The target is the small subunit of the glycerol dehydratase reactivation factor from Halalkalicoccus.

Target sequence: MEYVSEPRASVASDGAVPHISIQYRGPKPTTVECIEYGIEEEGVPWRTRSVAEEPPSERTSTEIAYRAASDSGLKIGIGITPDGTHVIHHARLPPEEPIVRHYPATNSQARTIGTNAARLAKRMPLKPIE

The binder is a nanobody, which starts as: EVQLVESGGGVVQPGGSLRLSCAASGFSVSIDSMYWYRQAAGIERELIASITPLGKIHYVDSVKGRFTISRDNSENTMYLQMNSLRAEDTGLYYCAKPRKNGNPWDLLFGDNLYWGQGTLVTVSS

Here is the predicted structure of the unmutated complex.
Amino acid sequence: MEYVSEPRASVASDGAVPHISIQYRGPKPTTVECIEYGIEEEGVPWRTRSVAEEPPSERTSTEIAYRAASDSGLKIGIGITPDGTHVIHHARLPPEEPIVRHYPATNSQARTIGTNAARLAKRMPLKPIE
Amino acid sequence: EVQLVESGGGVVQPGGSLRLSCAASGFSVSIDSMYWYRQAAGIERELIASITPLGKIHYVDSVKGRFTISRDNSENTMYLQMNSLRAEDTGLYYCAKPRKNGNPWDLLFGDNLYWGQGTLVTVSS
């Protein structure tokens, strides 16, 4: 089962508009809405979807992020796994060399992950995750 | 004084082959990740191939199966074997390595890397 629930997208996003791809495995993380707000505030389109476990092995957050980046018209993906690991990746980087790997403890940290994904798309300096 | 010098570029017909070399000095090619980039006219440099110190290799889809990255530690040189060349492979080819204290996004933006001067590859009939 590839999807658990209906995908979410920013109101500016459609099939022709490139967007940042957010993908998570397992229960919807509480951080996802903070990430979406961070992207939205930077004015960049986004789409969120859940992805299923694919036997025989679990995909890591880095692998999910890389696949999300590969599906993204902006070539930027965010991957989230149930252990709370969050990864920002880019489709033009080597799969094992993501932009960010973080374990956010606060909504502010999660929002900054979204902000940084959007700033990456705009080639702007990334903010420290505090 | 880190230096990287690319060579082996030239003019070749579609379907042809070239082998690029990246001669390194001031460091060992075995201790850092090393990268090949290419730059077509009017386009930013793009990362096309990488090799890690442990020998893990990655290629972008557009060259996968046609290009092979390798290195020879005894000659302190990295190579890019390019087969089945196409017109869209035309461009200036650079090798690169990280500087100390770099960030992961440096690879994407081309910042904080050591670069060679490039070697020109022209694929035309």
């Amino acid at each position: 089962m590839e999807y658990v629930s209906e995908p979410r997208a920013s109101v500016a996003s459609d099939g022709a508009v490139p967007h940042i791809s957010i993908q998570y495995r397992g229960p919807k993380p509480t951080t996802v809405e903070c990430i979406e707000y961070g992207i939205e505030e930077e004015g960049v389109p986004w789409r969120t979807r859940s992805v299923a476990e694919e036997p025989p092995s679990e995909r890591t957050s880095t692998e999910i992020a890389y696949r999300a980046a590969s599906d993204s018209g902006l070539k930027i993906g965010i991957g989230i796994t149930p252990d709370g690991t969050h990864v920002i990746h880019h489709a033009r980087l080597p799969p094992e060399e993501p932009i960010v790997r973080h374990y956010p403890a606060t909504n502010s940290q999660a929002r900054t992950i979204g902000t940084n994904a959007a700033r990456l798309a705009k080639r702007m300096p990334l903010k420290p995750i505090e | 004084e880190v230096q990287l010098v690319e060579s082996g570029g030239g003019v070749v017909q579609p379907g042809g082959s070239l082998r690029l070399s990246c001669a390194a000095s001031g460091f060992s090619v075995s201790i850092d990740s090393m990268y090949w980039y290419r730059q077509a006219a009017g386009i930013e440099r793009e990362l096309i191939a990488s090799i890690t110190p442990l020998g893990k290799i990655h290629y972008v889809d557009s060259v996968k199966g046609r290009f092979t990255i390798s290195r020879d530690n005894s000659e302190n040189t990295m190579y890019l074997q390019m087969n089945s060349l196409r017109a869209e492979d035309t461009g200036l080819y650079y090798c690169a390595k990280p500087r100390k204290n770099g960030n992961p996004w440096d690879l994407l933006f081309g910042d904080n890397l050591y670069w060679g001067q490039g070697t020109l590859v022209t694929v035309s009939s």

The site on the target comprises the loop from Arg92 to Pro98, the strand residues His90 and Ile99, the helix residues Tyr66 and Leu120, and another loop bearing Arg123, Met124 and Leu126. Numbering runs sequentially along each chain, following no antibody scheme. All structures and effects on binding here are a prediction model's presumably reasonable guesses, and none has been measured.

## Round 1: P98K

The binder's Pro98, in CDR3, has no consistent contact with the target. What does P98K do?

Predicted affinity increases, and the variant becomes the running best. Lys98 forms a salt bridge with target Glu97, while the binder's Lys56 loses its bridge to target Glu96. The new charge pair presumably outweighs the old.

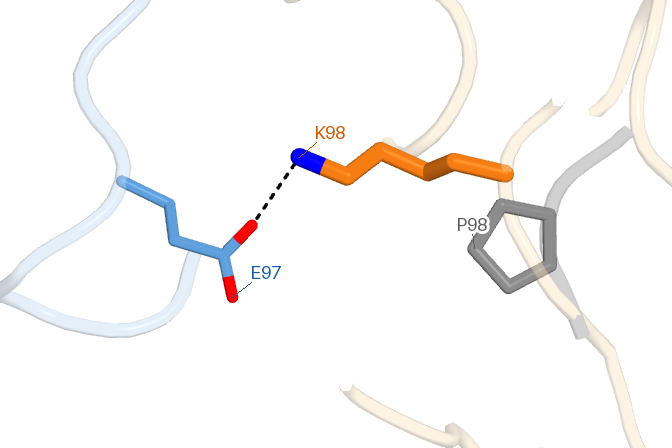
P98K beside target Glu97, with the old side chain gray, the new one orange and target residues blue. Dashes in these pictures mark polar contacts in a single prediction; the description keeps to bonds found in a majority of the models.

## Round 2: F109V

Phe109 in CDR3 rests against target Leu120 and Arg123. How does F109V fare?

The swap is predicted to impair binding severely and is dropped. Val109 keeps no lasting contact, probably because it is too short to reach the surface the ring covers.

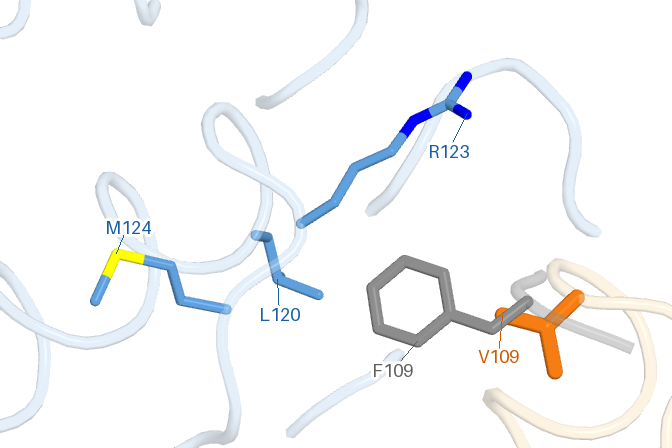
F109V with target Leu120, Arg123 and Met124.

## Round 3: F109Y

What if F109Y instead adds a hydroxyl to that ring lying on target Leu120 and Arg123?

Predicted affinity is essentially unchanged, so Phe109 stays. Tyr109 keeps both contacts, touches target Met124 and hydrogen-bonds to its backbone, while the binder's Trp105 trades target Ile99 for Pro125. The ring seems to matter more than the added bond.

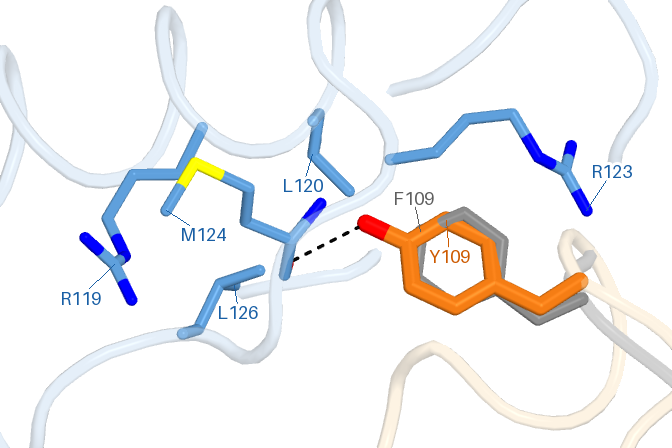
F109Y with target Arg119, Leu120, Arg123, Met124 and Leu126.

## Round 4: K98E, L108V, F109Y

In CDR3, Lys98 pairs with target Glu97, Leu108 meets target His90 and Leu120, and Phe109 covers target Leu120 and Arg123. What follows from combining K98E, L108V and F109Y?

Predicted affinity decreases sharply, and the set is discarded. The binder can no longer be placed reliably. Since F109Y alone is neutral, suspicion falls on repulsion from Glu97, the shorter side chain at 108, or both.

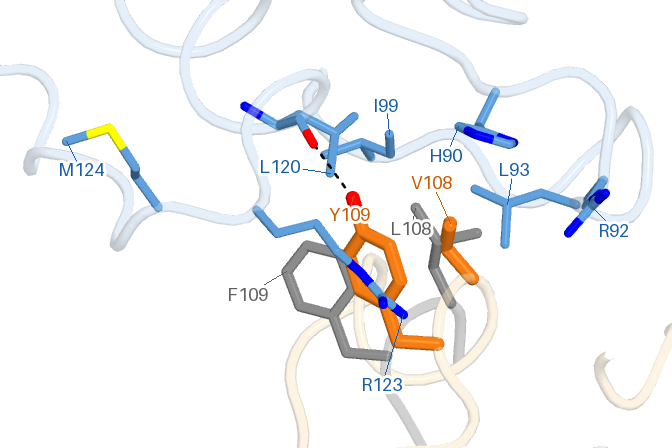
L108V and F109Y amid target residues including His90, Leu93, Leu120 and Arg123.

## Round 5: Y35E

Tyr35 in CDR1 lies against target Glu97 and hydrogen-bonds to it. Where does Y35E lead?

It leads to a large decrease in predicted affinity, so Tyr35 remains. No dependable complex emerges. Glutamate plausibly sacrifices the ring's packing while setting one negative charge beside another.

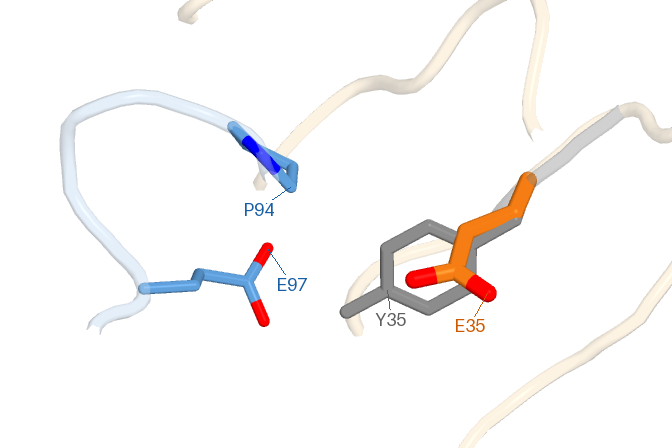
Y35E laid onto the earlier design's pose, with target Pro94 and Glu97.

## Round 6: S33H, H58V, L107E

Ser33 in CDR1 grazes target Glu97, His58 in CDR2 sits on target Pro94 and Pro95, and Leu107 in CDR3 meets target Leu93. What do S33H, H58V and L107E do together?

They are predicted to impair binding greatly, and none is kept. The binder's position becomes uncertain. Losing a ring over the prolines or putting a charge against leucine could each hurt, but the effects cannot be separated.

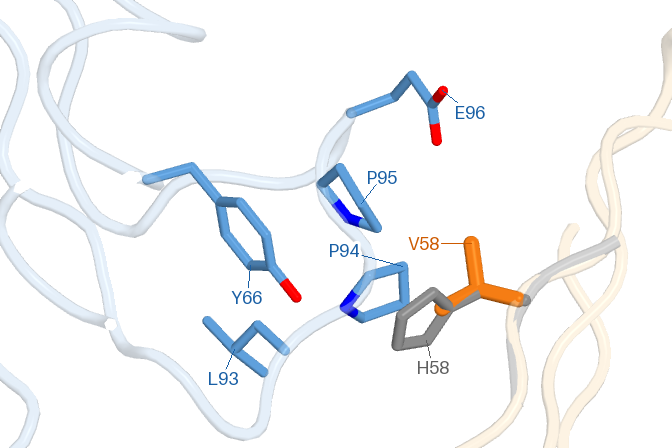
H58V overlaid on the earlier design's pose, with target Tyr66 and Leu93 through Glu96.

## Round 7: L108Q

The binder's Leu108 nestles against target His90 and Leu120. How does the site respond to L108Q?

Predicted affinity decreases steeply, and leucine stays. With no trustworthy arrangement to inspect, we can only infer that a polar amide suits this partly hydrophobic spot poorly.

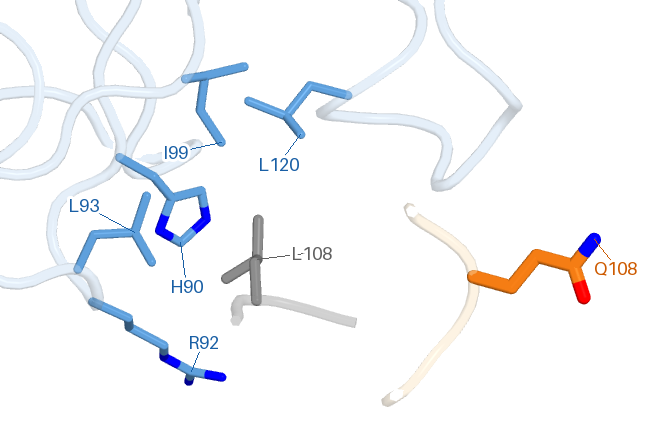
L108Q on the earlier design's pose, with target His90, Arg92, Leu93, Ile99 and Leu120.

## Round 8: L107A

Next door, the binder's Leu107 leans on target Leu93. What comes of L107A?

A large decrease in predicted affinity rules the swap out. The model finds no convincing placement, which suggests that a methyl group cannot replace the hydrophobic contact between two leucines.

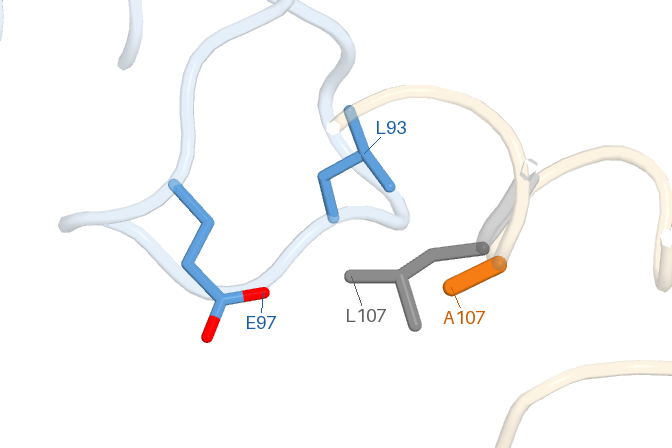
L107A with target Leu93 and Glu97.

## Round 9: Y35L, K56T, H58Y

Tyr35 bonds to target Glu97, while in CDR2 Lys56 brushes target Glu96 and His58 covers target Pro94 and Pro95. What should we expect from Y35L, K56T and H58Y?

The trio is predicted to impair binding badly and is set aside. How it would dock is unclear. Losing the tyrosine's hydrogen bond is one candidate cause, though either CDR2 swap could contribute.

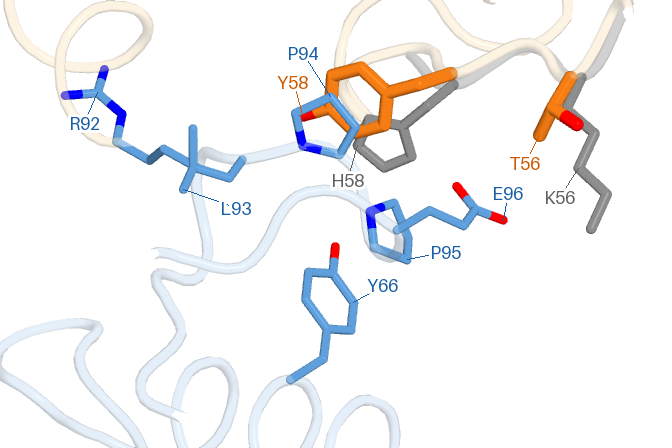
H58Y and K56T with target Tyr66 and Arg92 through Glu96.

## Round 10: Y35K

Tyr35 offers target Glu97 a ring and a hydrogen bond. What happens when Y35K offers a positive charge?

Predicted affinity decreases greatly, and tyrosine is retained. No well-defined complex results. With both charges failing here, the tyrosine's shape and hydroxyl placement probably count for more than charge matching.

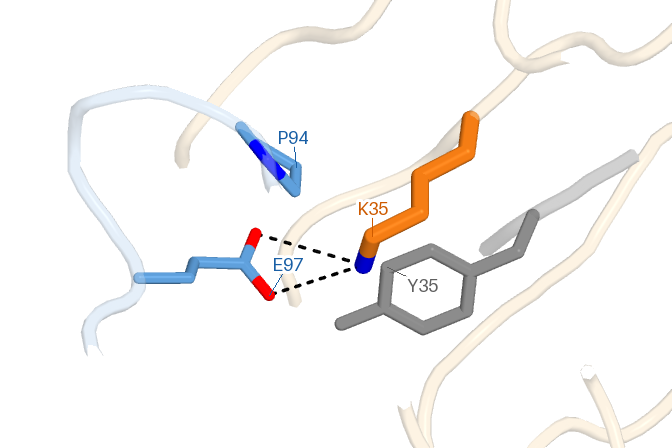
Y35K with target Pro94 and Glu97.

## Round 11: S50R, H58D, F109I

Ser50 in CDR2 skims target Pro94, His58 lies on target Pro94 and Pro95, and Phe109 on target Leu120 and Arg123. How do S50R, H58D and F109I turn out?

Together they are predicted to impair binding heavily, leaving the running best unchanged. The binder has no reliable orientation. Two rings vanish and a bulky arginine arrives, and any of these might be responsible.

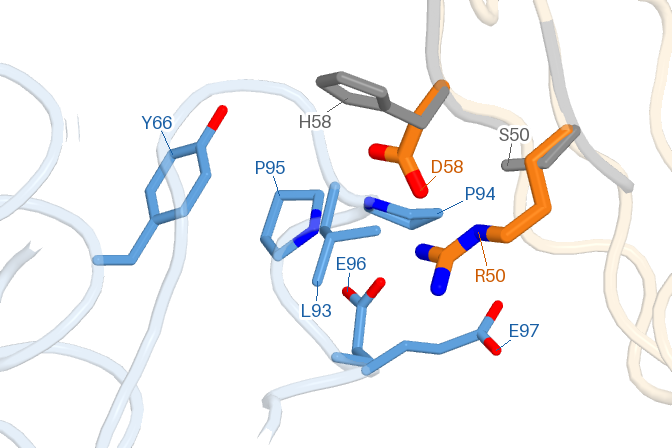
H58D and S50R superposed on the earlier design's pose, with target Tyr66 and Leu93 through Glu97.

## Round 12: T52N

Thr52 in CDR2 makes no regular contact with the target. What is the effect of T52N?

It is predicted to improve binding and joins P98K in the running best. Asn52 only just reaches target Glu96. Its amide may suit that acidic neighbor, but so faint a contact does not explain the gain.

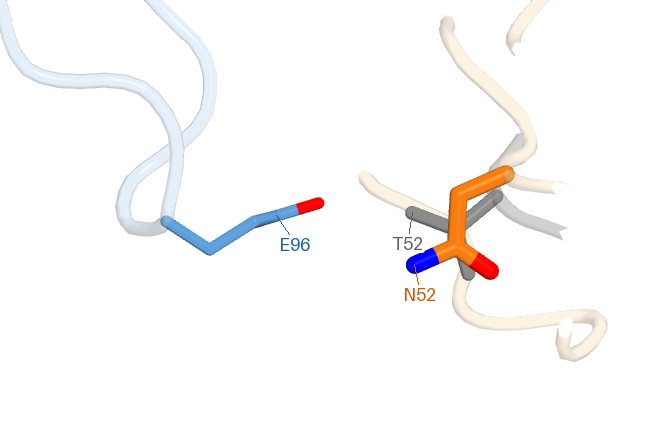
T52N with target Glu96.

## Round 13: K56I, H58F, P104T

Lys56 lightly touches target Glu96, His58 rests on target Pro94 and Pro95, and Pro104 in CDR3 meets target Ile99. Where do K56I, H58F and P104T take us?

Predicted affinity increases, and all three are carried forward. Ile56 still only grazes Glu96. Phe58 keeps both prolines and adds target Leu93, while Thr104 spreads over target Leu93, Glu97, Pro98 and Ile99. The binder's Lys98 loses its salt bridge. Broader packing may more than repay that loss, though no single swap can be credited.

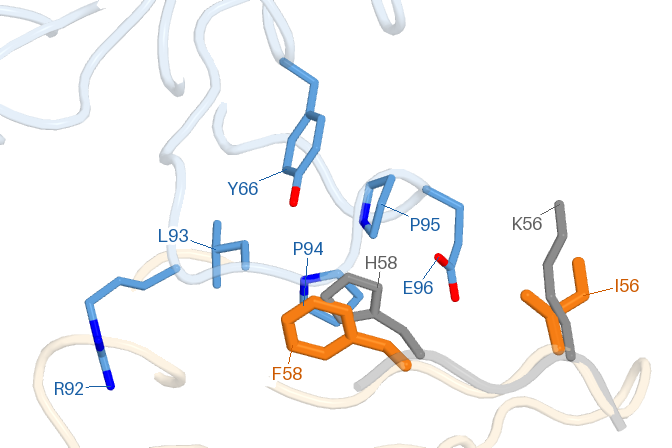
H58F and K56I with target Tyr66 and Arg92 through Glu96.

## Round 14: L108Q

The binder's Leu108 now lies against target His90, Arg92 and Leu93. What does L108Q do in this setting?

Once more predicted affinity decreases sharply, and the swap is rejected. The binder again lacks a credible placement, strengthening the inference that this position needs a nonpolar side chain.

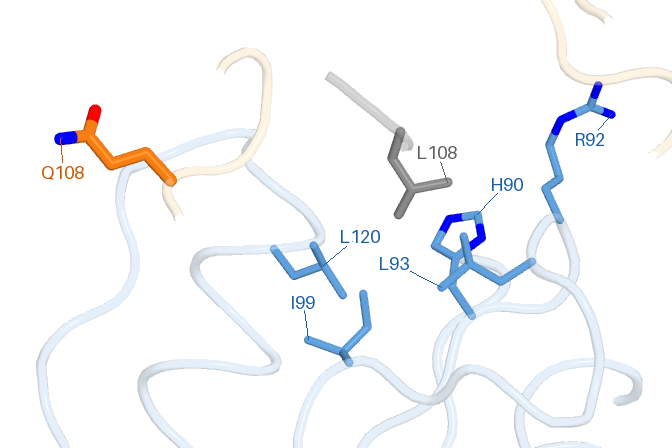
L108Q laid onto the earlier design's pose, with target His90, Arg92, Leu93, Ile99 and Leu120.

## Round 15: F109H

Phe109 still covers target Leu120 and Arg123. How does a different ring, through F109H, compare?

Histidine is predicted to impair binding severely, so Phe109 stays. His109 scarcely reaches Arg123, and the binder's Trp105 moves from target Ile99 to Leu120. Asn52 gains a hydrogen bond to target Glu96 and Lys98 regains its bridge to target Glu97, yet these apparently cannot make up for a smaller, more polar ring.

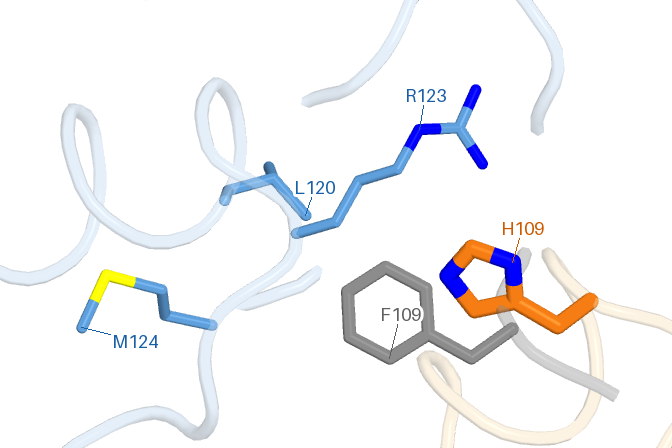
F109H with target Leu120, Arg123 and Met124.

## Round 16: W105F

Trp105 in CDR3 spans target Ile99 and Leu126. What does W105F bring?

It brings a large decrease in predicted affinity, and tryptophan is kept. Phe105 touches target Leu120, Met124 and Leu126 but loses Ile99, while the binder's Lys98 recovers its salt bridge. Round 3 loses the Ile99 contact without penalty, so the missing bulk of the indole is a likelier cause.

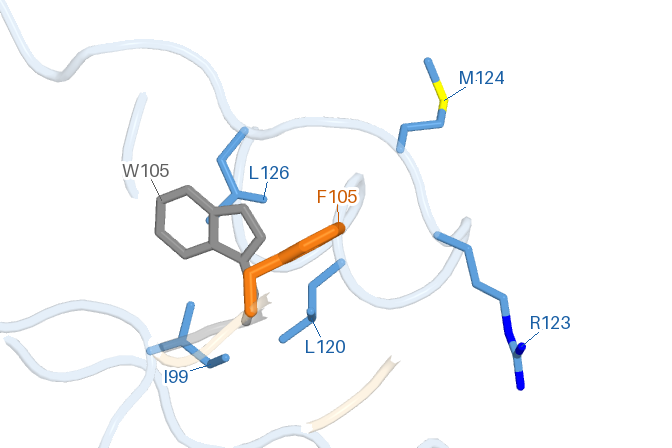
W105F with target Ile99, Leu120, Arg123, Met124 and Leu126.

## What the predictions favor

The best design carries T52N, K56I, H58F, P98K and P104T. Its interface is confidently modelled, and its predicted binding is far better than at the start.

Final sequence: EVQLVESGGGVVQPGGSLRLSCAASGFSVSIDSMYWYRQAAGIERELIASINPLGIIFYVDSVKGRFTISRDNSENTMYLQMNSLRAEDTGLYYCAKKRKNGNTWDLLFGDNLYWGQGTLVTVSS

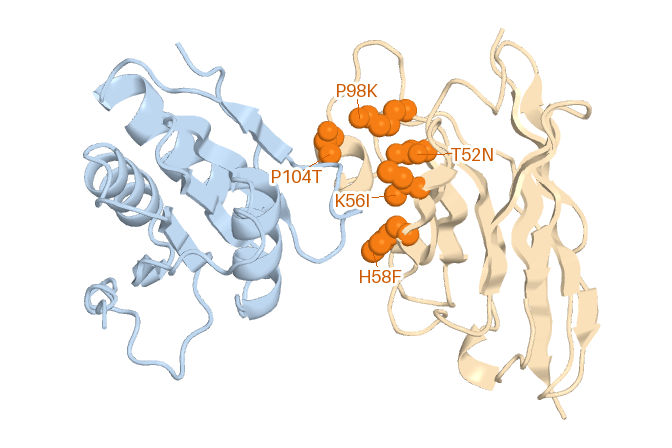
The final complex, with the target pale blue, the binder pale orange and side chains that differ from the start as orange spheres.

The predictions favor a bulky, hydrophobic CDR3: Trp105 on target Ile99 and Leu126, Leu107 on target Leu93, Leu108 against target His90, Arg92 and Leu93, and phenylalanine or tyrosine at 109 over target Leu120 and Arg123. They also favor Tyr35 as the hydrogen-bonding partner of target Glu97.

Around these, Phe58 and Thr104 cover the target's proline-rich loop, though they are supported only as a set with Ile56, and the untested framework residue Leu47 touches target Pro94. Lys98 and Asn52 each raise predicted affinity when introduced near the target's Glu96 and Glu97, although the lysine's bridge is absent from the final model.

The predictions argue against shrinking binder positions 105, 107 or 109, putting glutamine at 108 or histidine at 109, and replacing Tyr35 with either charge. Where packing at 105 or 109 is altered by a smaller ring, extra polar bonds elsewhere do not rescue predicted affinity.